# Antibody edits at the surface of YfcL

The starting design is an antibody Fv directed at YfcL, a protein from Gammaproteobacteria, and it has no reliably predicted position on that target. Structures and outcomes alike are computed: a prediction, not an assay, decides each verdict.

Target: MTTFAERADQLSDQLRELEHQAEDGDQLFFCAYLLGLLGLHSAVEGEGADAFDAHFLGALNETMADENMTESDQAAILALWQQVV

Starting design: VH: QVQLQQSGPRLVRPSQTLSLTCAISGDSVSNIYARWSWIRQSPSRGLEWLGRTYFFIIWFNDYAVSVKSRITVNPDTSRNQFTLQLNSVTPEDTALYYCARAVRRPGDASLGAFYYWGQGTLVTVSS VL: QSALTQPASVSGSPGQSITISCTGTSSDIGVSKDVNWYQQHPDKAPKVLLYEISKRPSGVSSRFSGSKSGNTASLTISGLQAEDQADYHCSSRAGGNIQVFGGGTKLTVL

A model of the two together, with the target as the first chain:
Amino acid sequence: MTTFAERADQLSDQLRELEHQAEDGDQLFFCAYLLGLLGLHSAVEGEGADAFDAHFLGALNETMADENMTESDQAAILALWQQVV
Amino acid sequence: QVQLQQSGPRLVRPSQTLSLTCAISGDSVSNIYARWSWIRQSPSRGLEWLGRTYFFIIWFNDYAVSVKSRITVNPDTSRNQFTLQLNSVTPEDTALYYCARAVRRPGDASLGAFYYWGQGTLVTVSS
Amino acid sequence: QSALTQPASVSGSPGQSITISCTGTSSDIGVSKDVNWYQQHPDKAPKVLLYEISKRPSGVSSRFSGSKSGNTASLTISGLQAEDQADYHCSSRAGGNIQVFGGGTKLTVL
């Protein structure tokens, strides 16, 4: 059973690879956002990749709602999240 | 208008730490769309990007490979500034040092060019 | 050594067109849309001329144009004027999330 820390590391590794291959600044910006939030949630105790992903998605939606971020950036970040889960 | 004002000593002895400060007006160091960099210029190497700090949920740092073992770039949100620390300097670190701001705008394909530069600080590393 | 190669100097007469090259690798110029050009007059900080290969910020003359082919970006200045005499620097994003500059080109207007 994958721990939350292991799942966060898996997703971060995927995002770092996408960041490294990125051709434009939009991809870099969206990867950095998810990497930052994964960094905050990597110490949360728990098990199960599906459980982590559900927990993280809740945090992602809350964080984006609290920030002065454009709707198009929010949609793009959610799309990137769906690509890597 | 965004302005960047540099401060710090202009003479540093070999093996010491070079420390510079860049004070920001007209923007916040924690602006999620901004990237705060240090860039230096010398006749032998031209412009050389050293590193940056930026806030995006957490604070991130990126550093040039050439200085990664010796550099730290830190934000200071209470004073709205960011700093450069370069450890173990040698005469080869003698250069004109700039702080600079790049801004990513939504819809732009780049992280942004450096539109705002500090006034520059010529730092000499010498005995 | 700069990561990007520019000619050390270029010269031209008023009214001519000149081109400054900036050559890198497939991991920087070749792949990146984040390629920028800066003009620097003596004792001044660099000023953005072009961003995203060929885009001009507001207030930059249409005499400045940019392009990229393979691993080489190019800045073209048409209708040279005396005030164009300056240093010109290219930059690109490279491997991951770092920035690299060219060695700079001194343009002399004769």

H: and L: mark the binder's heavy and light chains, and unprefixed residues belong to the target. Numbering is sequential along each chain. Each round edits the baseline, the best design so far.

## Round 1: H:Y33->L and H:F56->W

Problem: Give a verdict on H:Y33->L with H:F56->W: tighter, looser or the same predicted binding?

Solution: Looser. CDR-H1 trades an aromatic ring for a branched aliphatic group, while CDR-H2 gains a larger ring. Neither design docks convincingly, so contacts cannot explain the loss. The starting design remains the baseline.

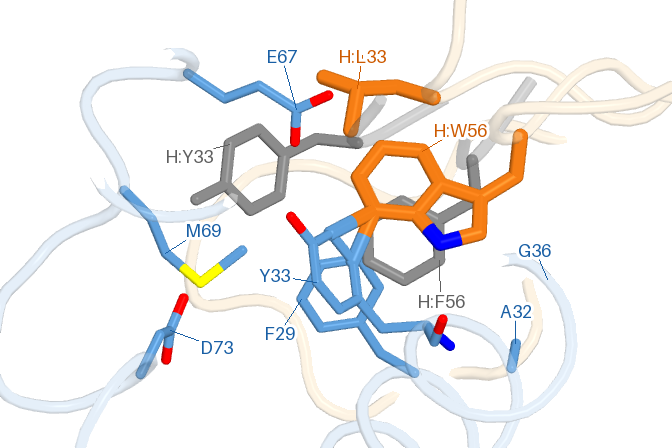
H:F56->W and H:Y33->L, with old side chains gray, new ones orange, and target residues including F29, A32 and Y33 blue. These views use one predicted model apiece and draw its polar contacts as dashes; only those that persist from model to model count as bonds in the text.

## Round 2: H:R104->P and H:P106->E

Problem: Were the binder to carry H:R104->P and H:P106->E, how would it fare?

Solution: Likely worse than the baseline. CDR-H3 loses a positive charge, gains a negative one and has its backbone-restricting proline relocated. Charge or loop shape could matter, but there is no dependable pose to tell.

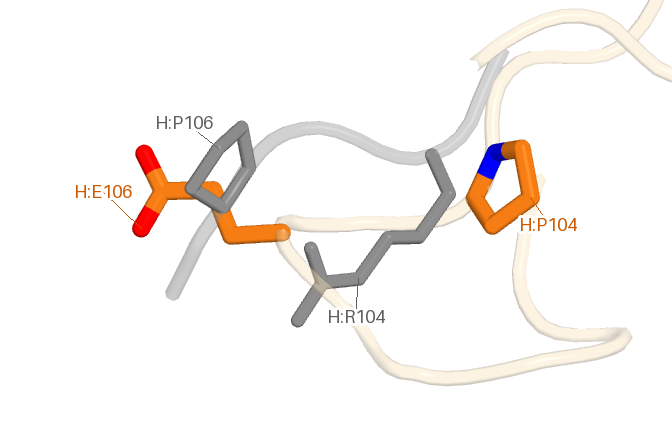
H:R104->P and H:P106->E, with the old binder laid onto the new pose and no target residue close enough to draw.

## Round 3: H:I58->Y and L:R93->S

Problem: True or false: H:I58->Y with L:R93->S would cost the binder some predicted binding.

Solution: True, and both edits are dropped. A bulky phenol enters CDR-H2, and a long cation in CDR-L3 becomes small and neutral. Placement is uncertain before and after, leaving the cause open.

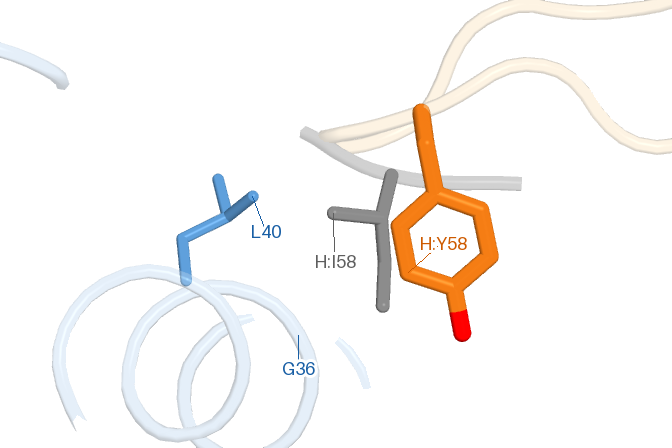
H:I58->Y beside target G36 and L40.

## Round 4: H:R35->V and H:A109->R

Problem: Do H:R35->V and H:A109->R improve or worsen predicted binding?

Solution: They worsen it. Arginine leaves CDR-H1 and appears in CDR-H3, preserving net charge. Its location may matter, though neither complex is clear enough to show how.

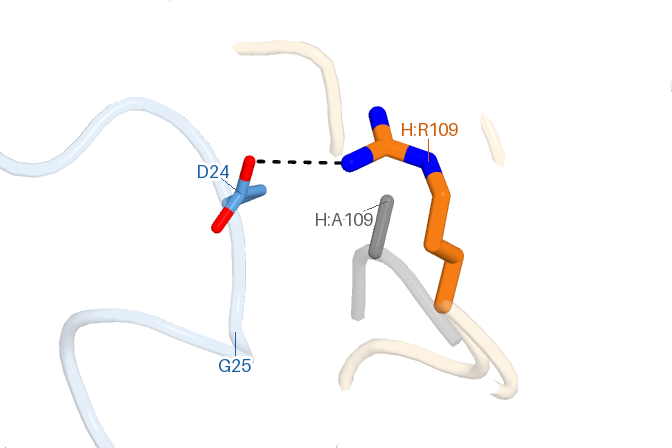
H:A109->R near target D24 and G25.

## Round 5: H:Y33->V and H:F60->Y

Problem: Does H:Y33->V with H:F60->Y weaken modelled binding?

Solution: Yes, it does. CDR-H1 loses a ring and CDR-H2 gains a hydroxyl, with docking still unresolved. Both replacements of H:Y33 accompany losses, hinting that its ring is useful, but each comes with a second edit.

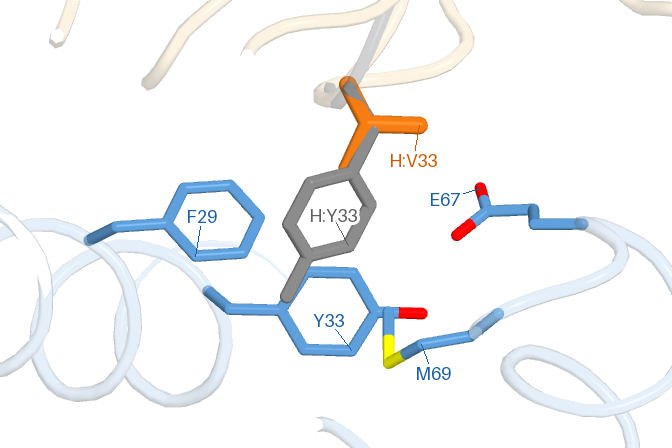
H:Y33->V near target F29, Y33, E67 and M69, with the old binder laid onto the new pose.

## Round 6: H:P106->A and H:D108->N

Problem: Judge the variant with H:P106->A and H:D108->N: does predicted binding drop?

Solution: Yes, it drops. Alanine relaxes a backbone constraint in CDR-H3, and asparagine removes a negative charge at similar size. No trustworthy contacts account for the result.

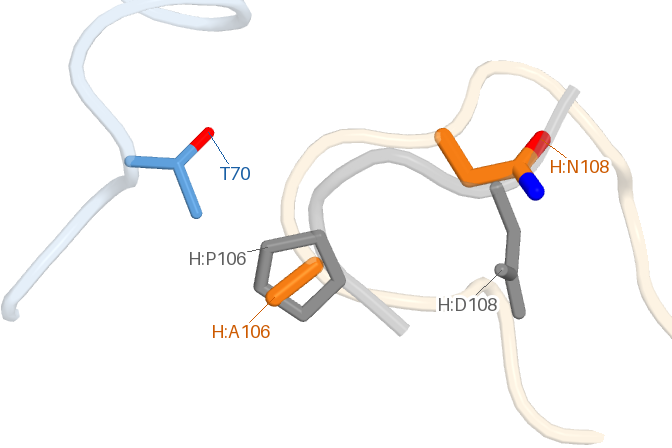
H:P106->A and H:D108->N near target T70, with the old binder laid onto the new pose.

## Round 7: H:F56->Y and L:V31->K

Problem: Is modelled binding tighter, looser or the same with H:F56->Y and L:V31->K?

Solution: Looser. Both edits add polarity, a hydroxyl in CDR-H2 and a charge in CDR-L1. With the binder's placement unsettled, neither can be tied to a target partner.

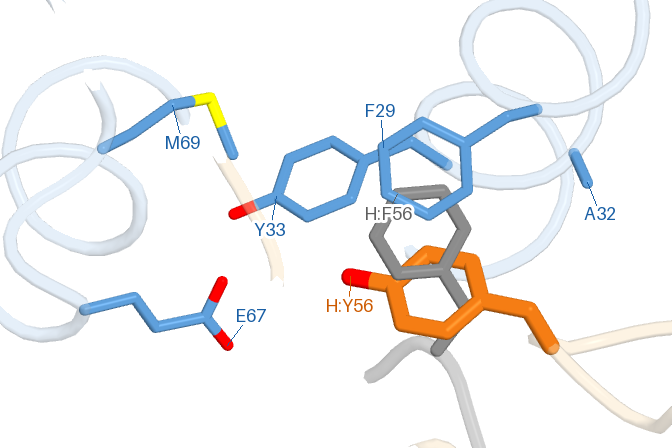
H:F56->Y with target F29, A32, Y33, E67 and M69.

## Round 8: H:Y54->F and L:R93->K

Problem: How would a binder carrying H:Y54->F and L:R93->K compare with the baseline?

Solution: Likely worse. These conservative edits reduce hydrogen-bonding options, removing a hydroxyl from CDR-H2 and exchanging guanidinium for an amine in CDR-L3. The poses are too uncertain to identify any broken bond.

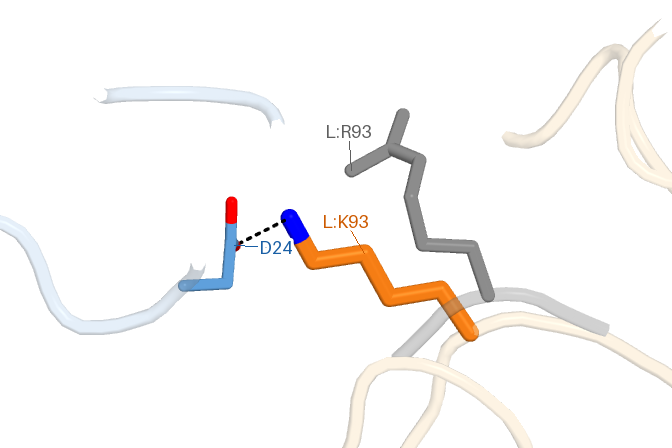
L:R93->K near target D24, with the old binder laid onto the new pose.

## Round 9: H:I57->L and L:V31->L

Problem: True or false: H:I57->L with L:V31->L is expected to cost binding.

Solution: True. Both sites stay aliphatic, with altered branching in CDR-H2 and added length in CDR-L1. No reliable interface is available to explain this, and the baseline is still the starting design.

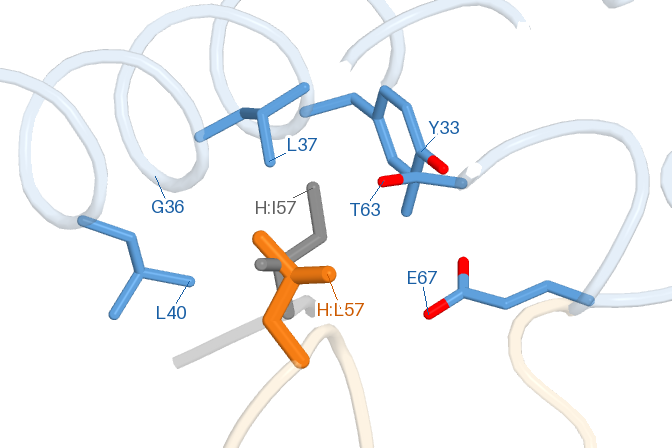
H:I57->L among target residues including Y33, G36, L37 and L40.

## Round 10: H:I57->F and H:P106->R

Problem: Can you tell whether H:I57->F with H:P106->R improves or worsens predicted binding?

Solution: It improves it greatly, and both edits enter the baseline. The previously unplaced binder now takes a definite pose. In CDR-H2, H:F57 packs against target Y33, G36, L37, L40 and T63, while H:R106 in CDR-H3 only grazes T70.

Glycine has no side chain, so G36 plausibly leaves a hollow on the helix where a flat ring can lie among hydrophobic neighbors. The contacts point toward phenylalanine as the main contributor, but this paired change cannot establish that.

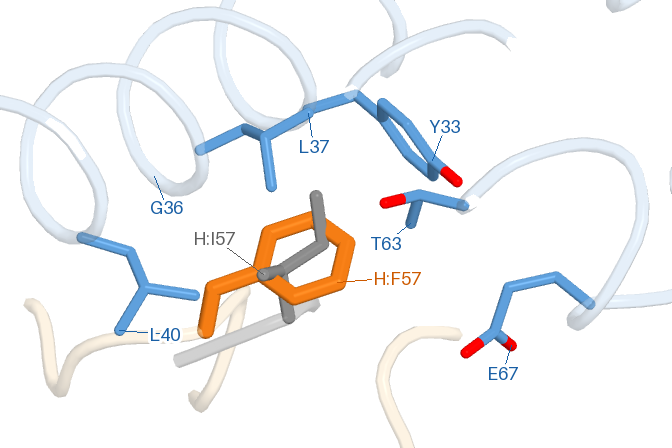
H:I57->F among target residues including Y33, G36, L37, L40 and T63.

## Round 11: H:F57->V and L:V31->H

Problem: Does H:F57->V with L:V31->H weaken predicted binding?

Solution: Yes, so the baseline stays. H:V57 keeps target Y33, G36 and L37 but no longer reaches L40 or T63. Nearby, H:I58 loses G39, and H:F60 loses L35 and G36.

There are gains too. Where L:V31 brushes E23, histidine packs against Q21 and hydrogen-bonds to the backbones of Q21 and A22. H:I32 meets M69, and H:Y33 bonds to D73 and the T70 backbone. These apparently fail to offset the reduced CDR-H2 packing, although the edits are not separated.

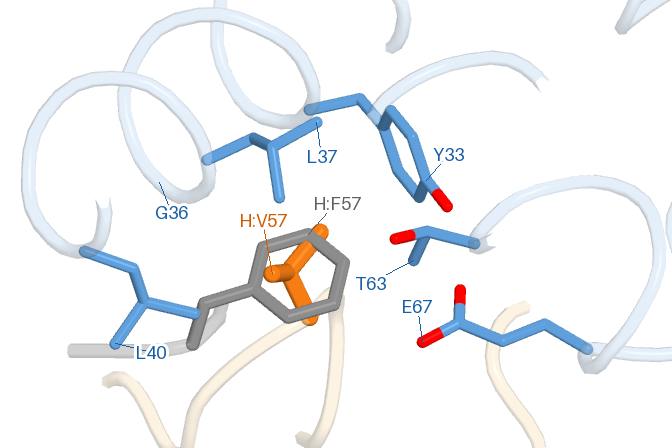
H:F57->V with target residues including Y33, G36, L37, L40 and T63.

## Round 12: H:F57->G and L:R93->T

Problem: Judge H:F57->G with L:R93->T: does computed binding drop?

Solution: Yes, sharply, and the pair is discarded. Glycine removes the ring that lies against the target patch around G36. Threonine replaces an arginine that hydrogen-bonds to the A22 backbone and rests against L28. The variant has no dependable pose, perhaps because two separate supports go at once, though either edit might be mostly responsible.

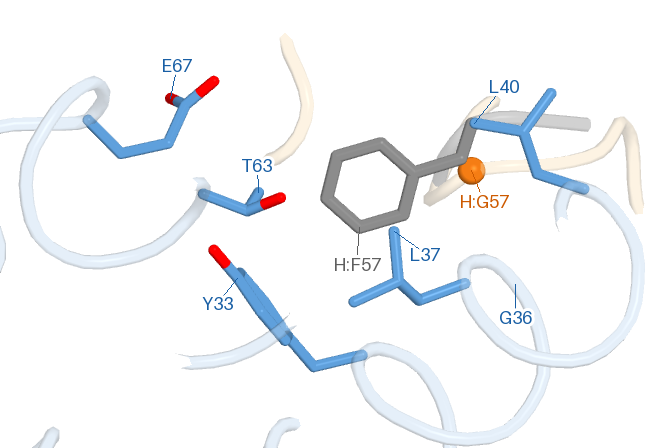
H:F57->G near target Y33, G36, L37 and L40, with the variant laid onto the earlier design's pose.

## Round 13: H:Y54->L and H:F56->Y

Problem: Give a verdict on H:Y54->L with H:F56->Y: tighter, looser or unchanged predicted binding?

Solution: Far looser, and neither edit is kept. In the baseline, H:Y54 lightly touches target E19 and A32, while H:F56 sits against F29, A32 and Y33. After these CDR-H2 edits, the binder can no longer be placed reliably. An extra hydroxyl may suit that largely nonpolar patch poorly, or H:Y54 may support the loop more than its slight contacts suggest.

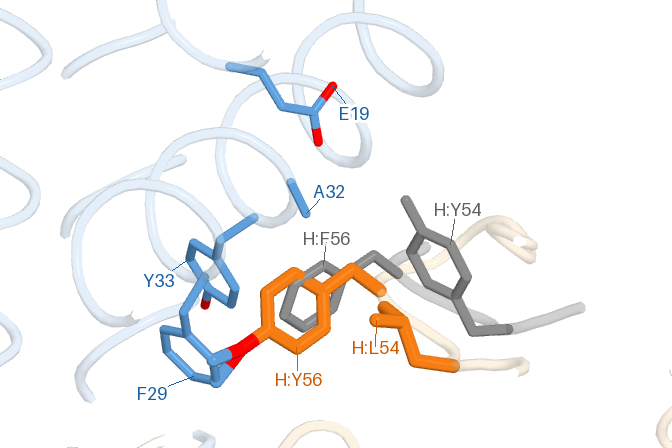
H:F56->Y and H:Y54->L with target E19, F29, A32 and Y33.

## Round 14: H:A109->S and L:V31->R

Problem: Were the binder to carry H:A109->S and L:V31->R, how would it fare?

Solution: Likely better than the baseline, and both edits carry forward. In CDR-H3, alanine has no consistent target contact, whereas serine rests against D26. In CDR-L1, arginine turns valine's glancing touch on E23 into packing. H:R106 also gains a hydrogen bond to the N68 backbone. A hydroxyl and a positive charge plausibly suit this acidic stretch, but their individual contributions are unknown.

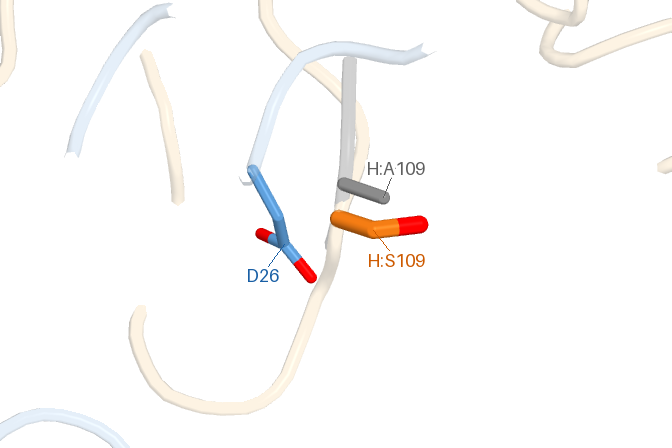
H:A109->S beside target D26.

## Round 15: L:D34->H

Problem: True or false: L:D34->H would cost the binder some predicted binding.

Solution: True, a great deal, so aspartate stays. This CDR-L1 residue lies against target D24 and hydrogen-bonds to the G25 backbone. Histidine gives up both contacts and meets L28 instead. L:K33 also loses D24, and the bonds from L:R93 to the E23 backbone and H:R106 to the N68 backbone disappear.

Removing an acid near an acidic target might seem helpful. Here the compact carboxylate probably accepts a backbone hydrogen bond that helps align the wider interface, in a geometry the larger ring cannot match.

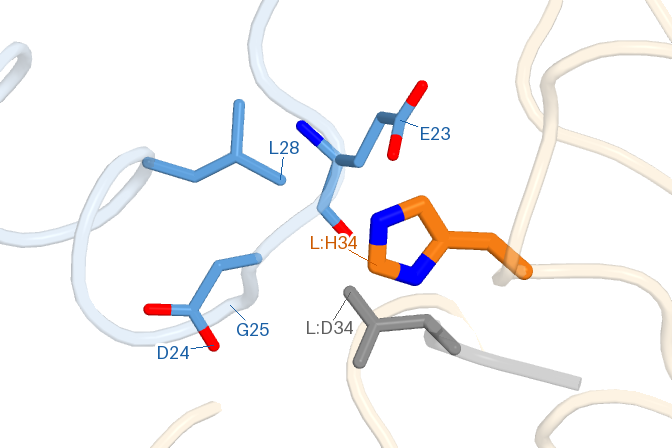
L:D34->H with target E23, D24, G25 and L28.

## Round 16: H:F56->V

Problem: Does H:F56->V improve or worsen modelled binding?

Solution: It improves it greatly and joins the baseline. Valine retains this CDR-H2 position's packing against target A32 and Y33 but gives up F29, and H:F57 loses L40. Across the interface, L:R31 gains hydrogen bonds to the backbones of H20 and A22.

The smaller side chain may let the whole Fv settle more favorably. That reading fits the losses with bulkier tryptophan and tyrosine here, although those come with other edits.

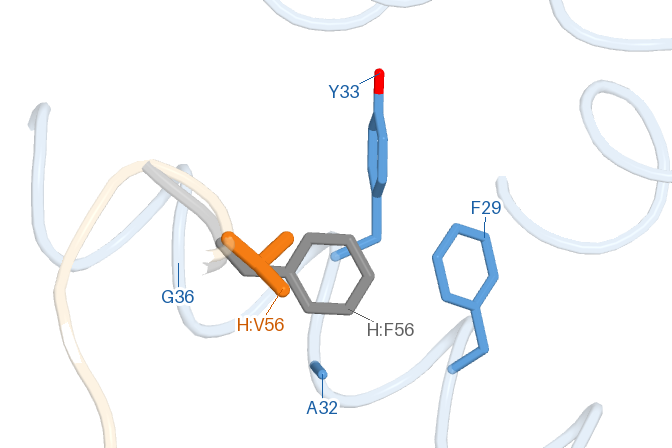
H:F56->V with target F29, A32, Y33 and G36.

## Round 17: H:R106->P

Problem: Does H:R106->P weaken predicted binding?

Solution: No, it looks about the same, and the baseline keeps arginine. Proline in CDR-H3 still lies against target T70 but loses the bond to the N68 backbone. Meanwhile, L:R93 gains packing against D24, and the L:G95 backbone bonds to H20. Arginine thus seems dispensable here, which supports H:I57->F as the main contributor in round 10, though the surrounding sequence has since changed.

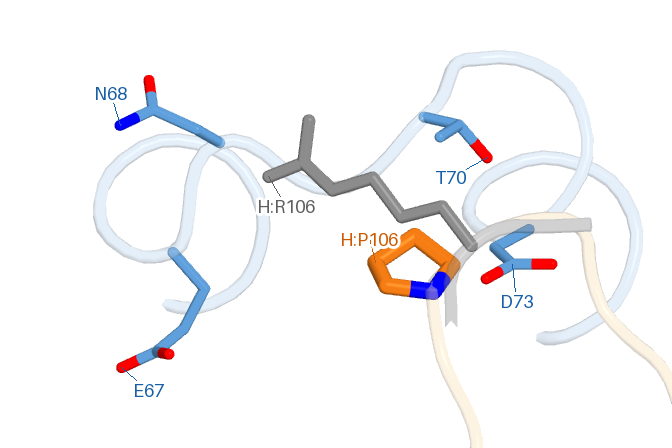
H:R106->P with target E67, N68, T70 and D73.

## The resulting design

The best design is the round 16 variant, carrying H:F56->V, H:I57->F, H:P106->R, H:A109->S and L:V31->R. It ranks far above the start and has a confidently predicted interface.

Final sequence: VH: QVQLQQSGPRLVRPSQTLSLTCAISGDSVSNIYARWSWIRQSPSRGLEWLGRTYFVFIWFNDYAVSVKSRITVNPDTSRNQFTLQLNSVTPEDTALYYCARAVRRRGDSSLGAFYYWGQGTLVTVSS VL: QSALTQPASVSGSPGQSITISCTGTSSDIGRSKDVNWYQQHPDKAPKVLLYEISKRPSGVSSRFSGSKSGNTASLTISGLQAEDQADYHCSSRAGGNIQVFGGGTKLTVL

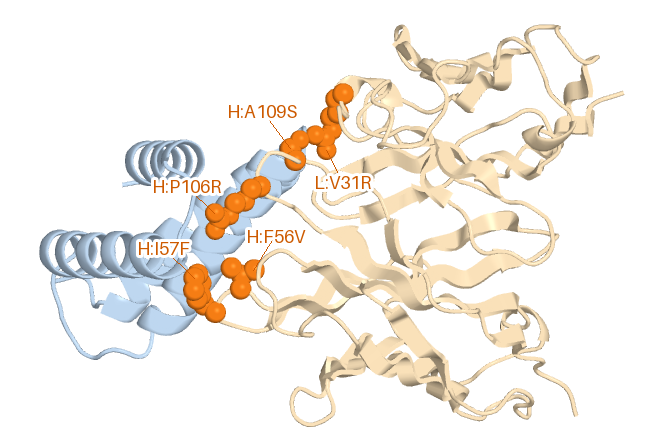
The whole final complex, with the target pale blue, the binder pale orange and side chains that differ from the start as orange spheres.

## What YfcL wants from a binder

On the target's helical face, the predictions favor hydrophobic CDR-H2 side chains of the appropriate size: compact H:V56 against A32 and Y33, and aromatic H:F57 against Y33, G36, L37 and T63. H:I58 and H:F60 extend the packing around G36, while H:Y33 and H:L111 cover F29.

Along target E19 to D26, they favor polar partners, especially for the backbone. L:R31 bonds to the main chain of H20, Q21 and A22, L:R93 to that of A22 and E23, and L:D34 to that of G25. Small, polar H:S109 meets D26, and H:R104 forms salt bridges with D26 and D73, though neither position is tested alone. Position H:106 accepts arginine or proline.

The predictions argue most directly against phenylalanine at H:56 and histidine at L:34. More tentatively, from paired edits, they favor avoiding other large rings at H:56, smaller side chains at H:57, and replacement of H:Y33, H:Y54, H:R104 or L:R93.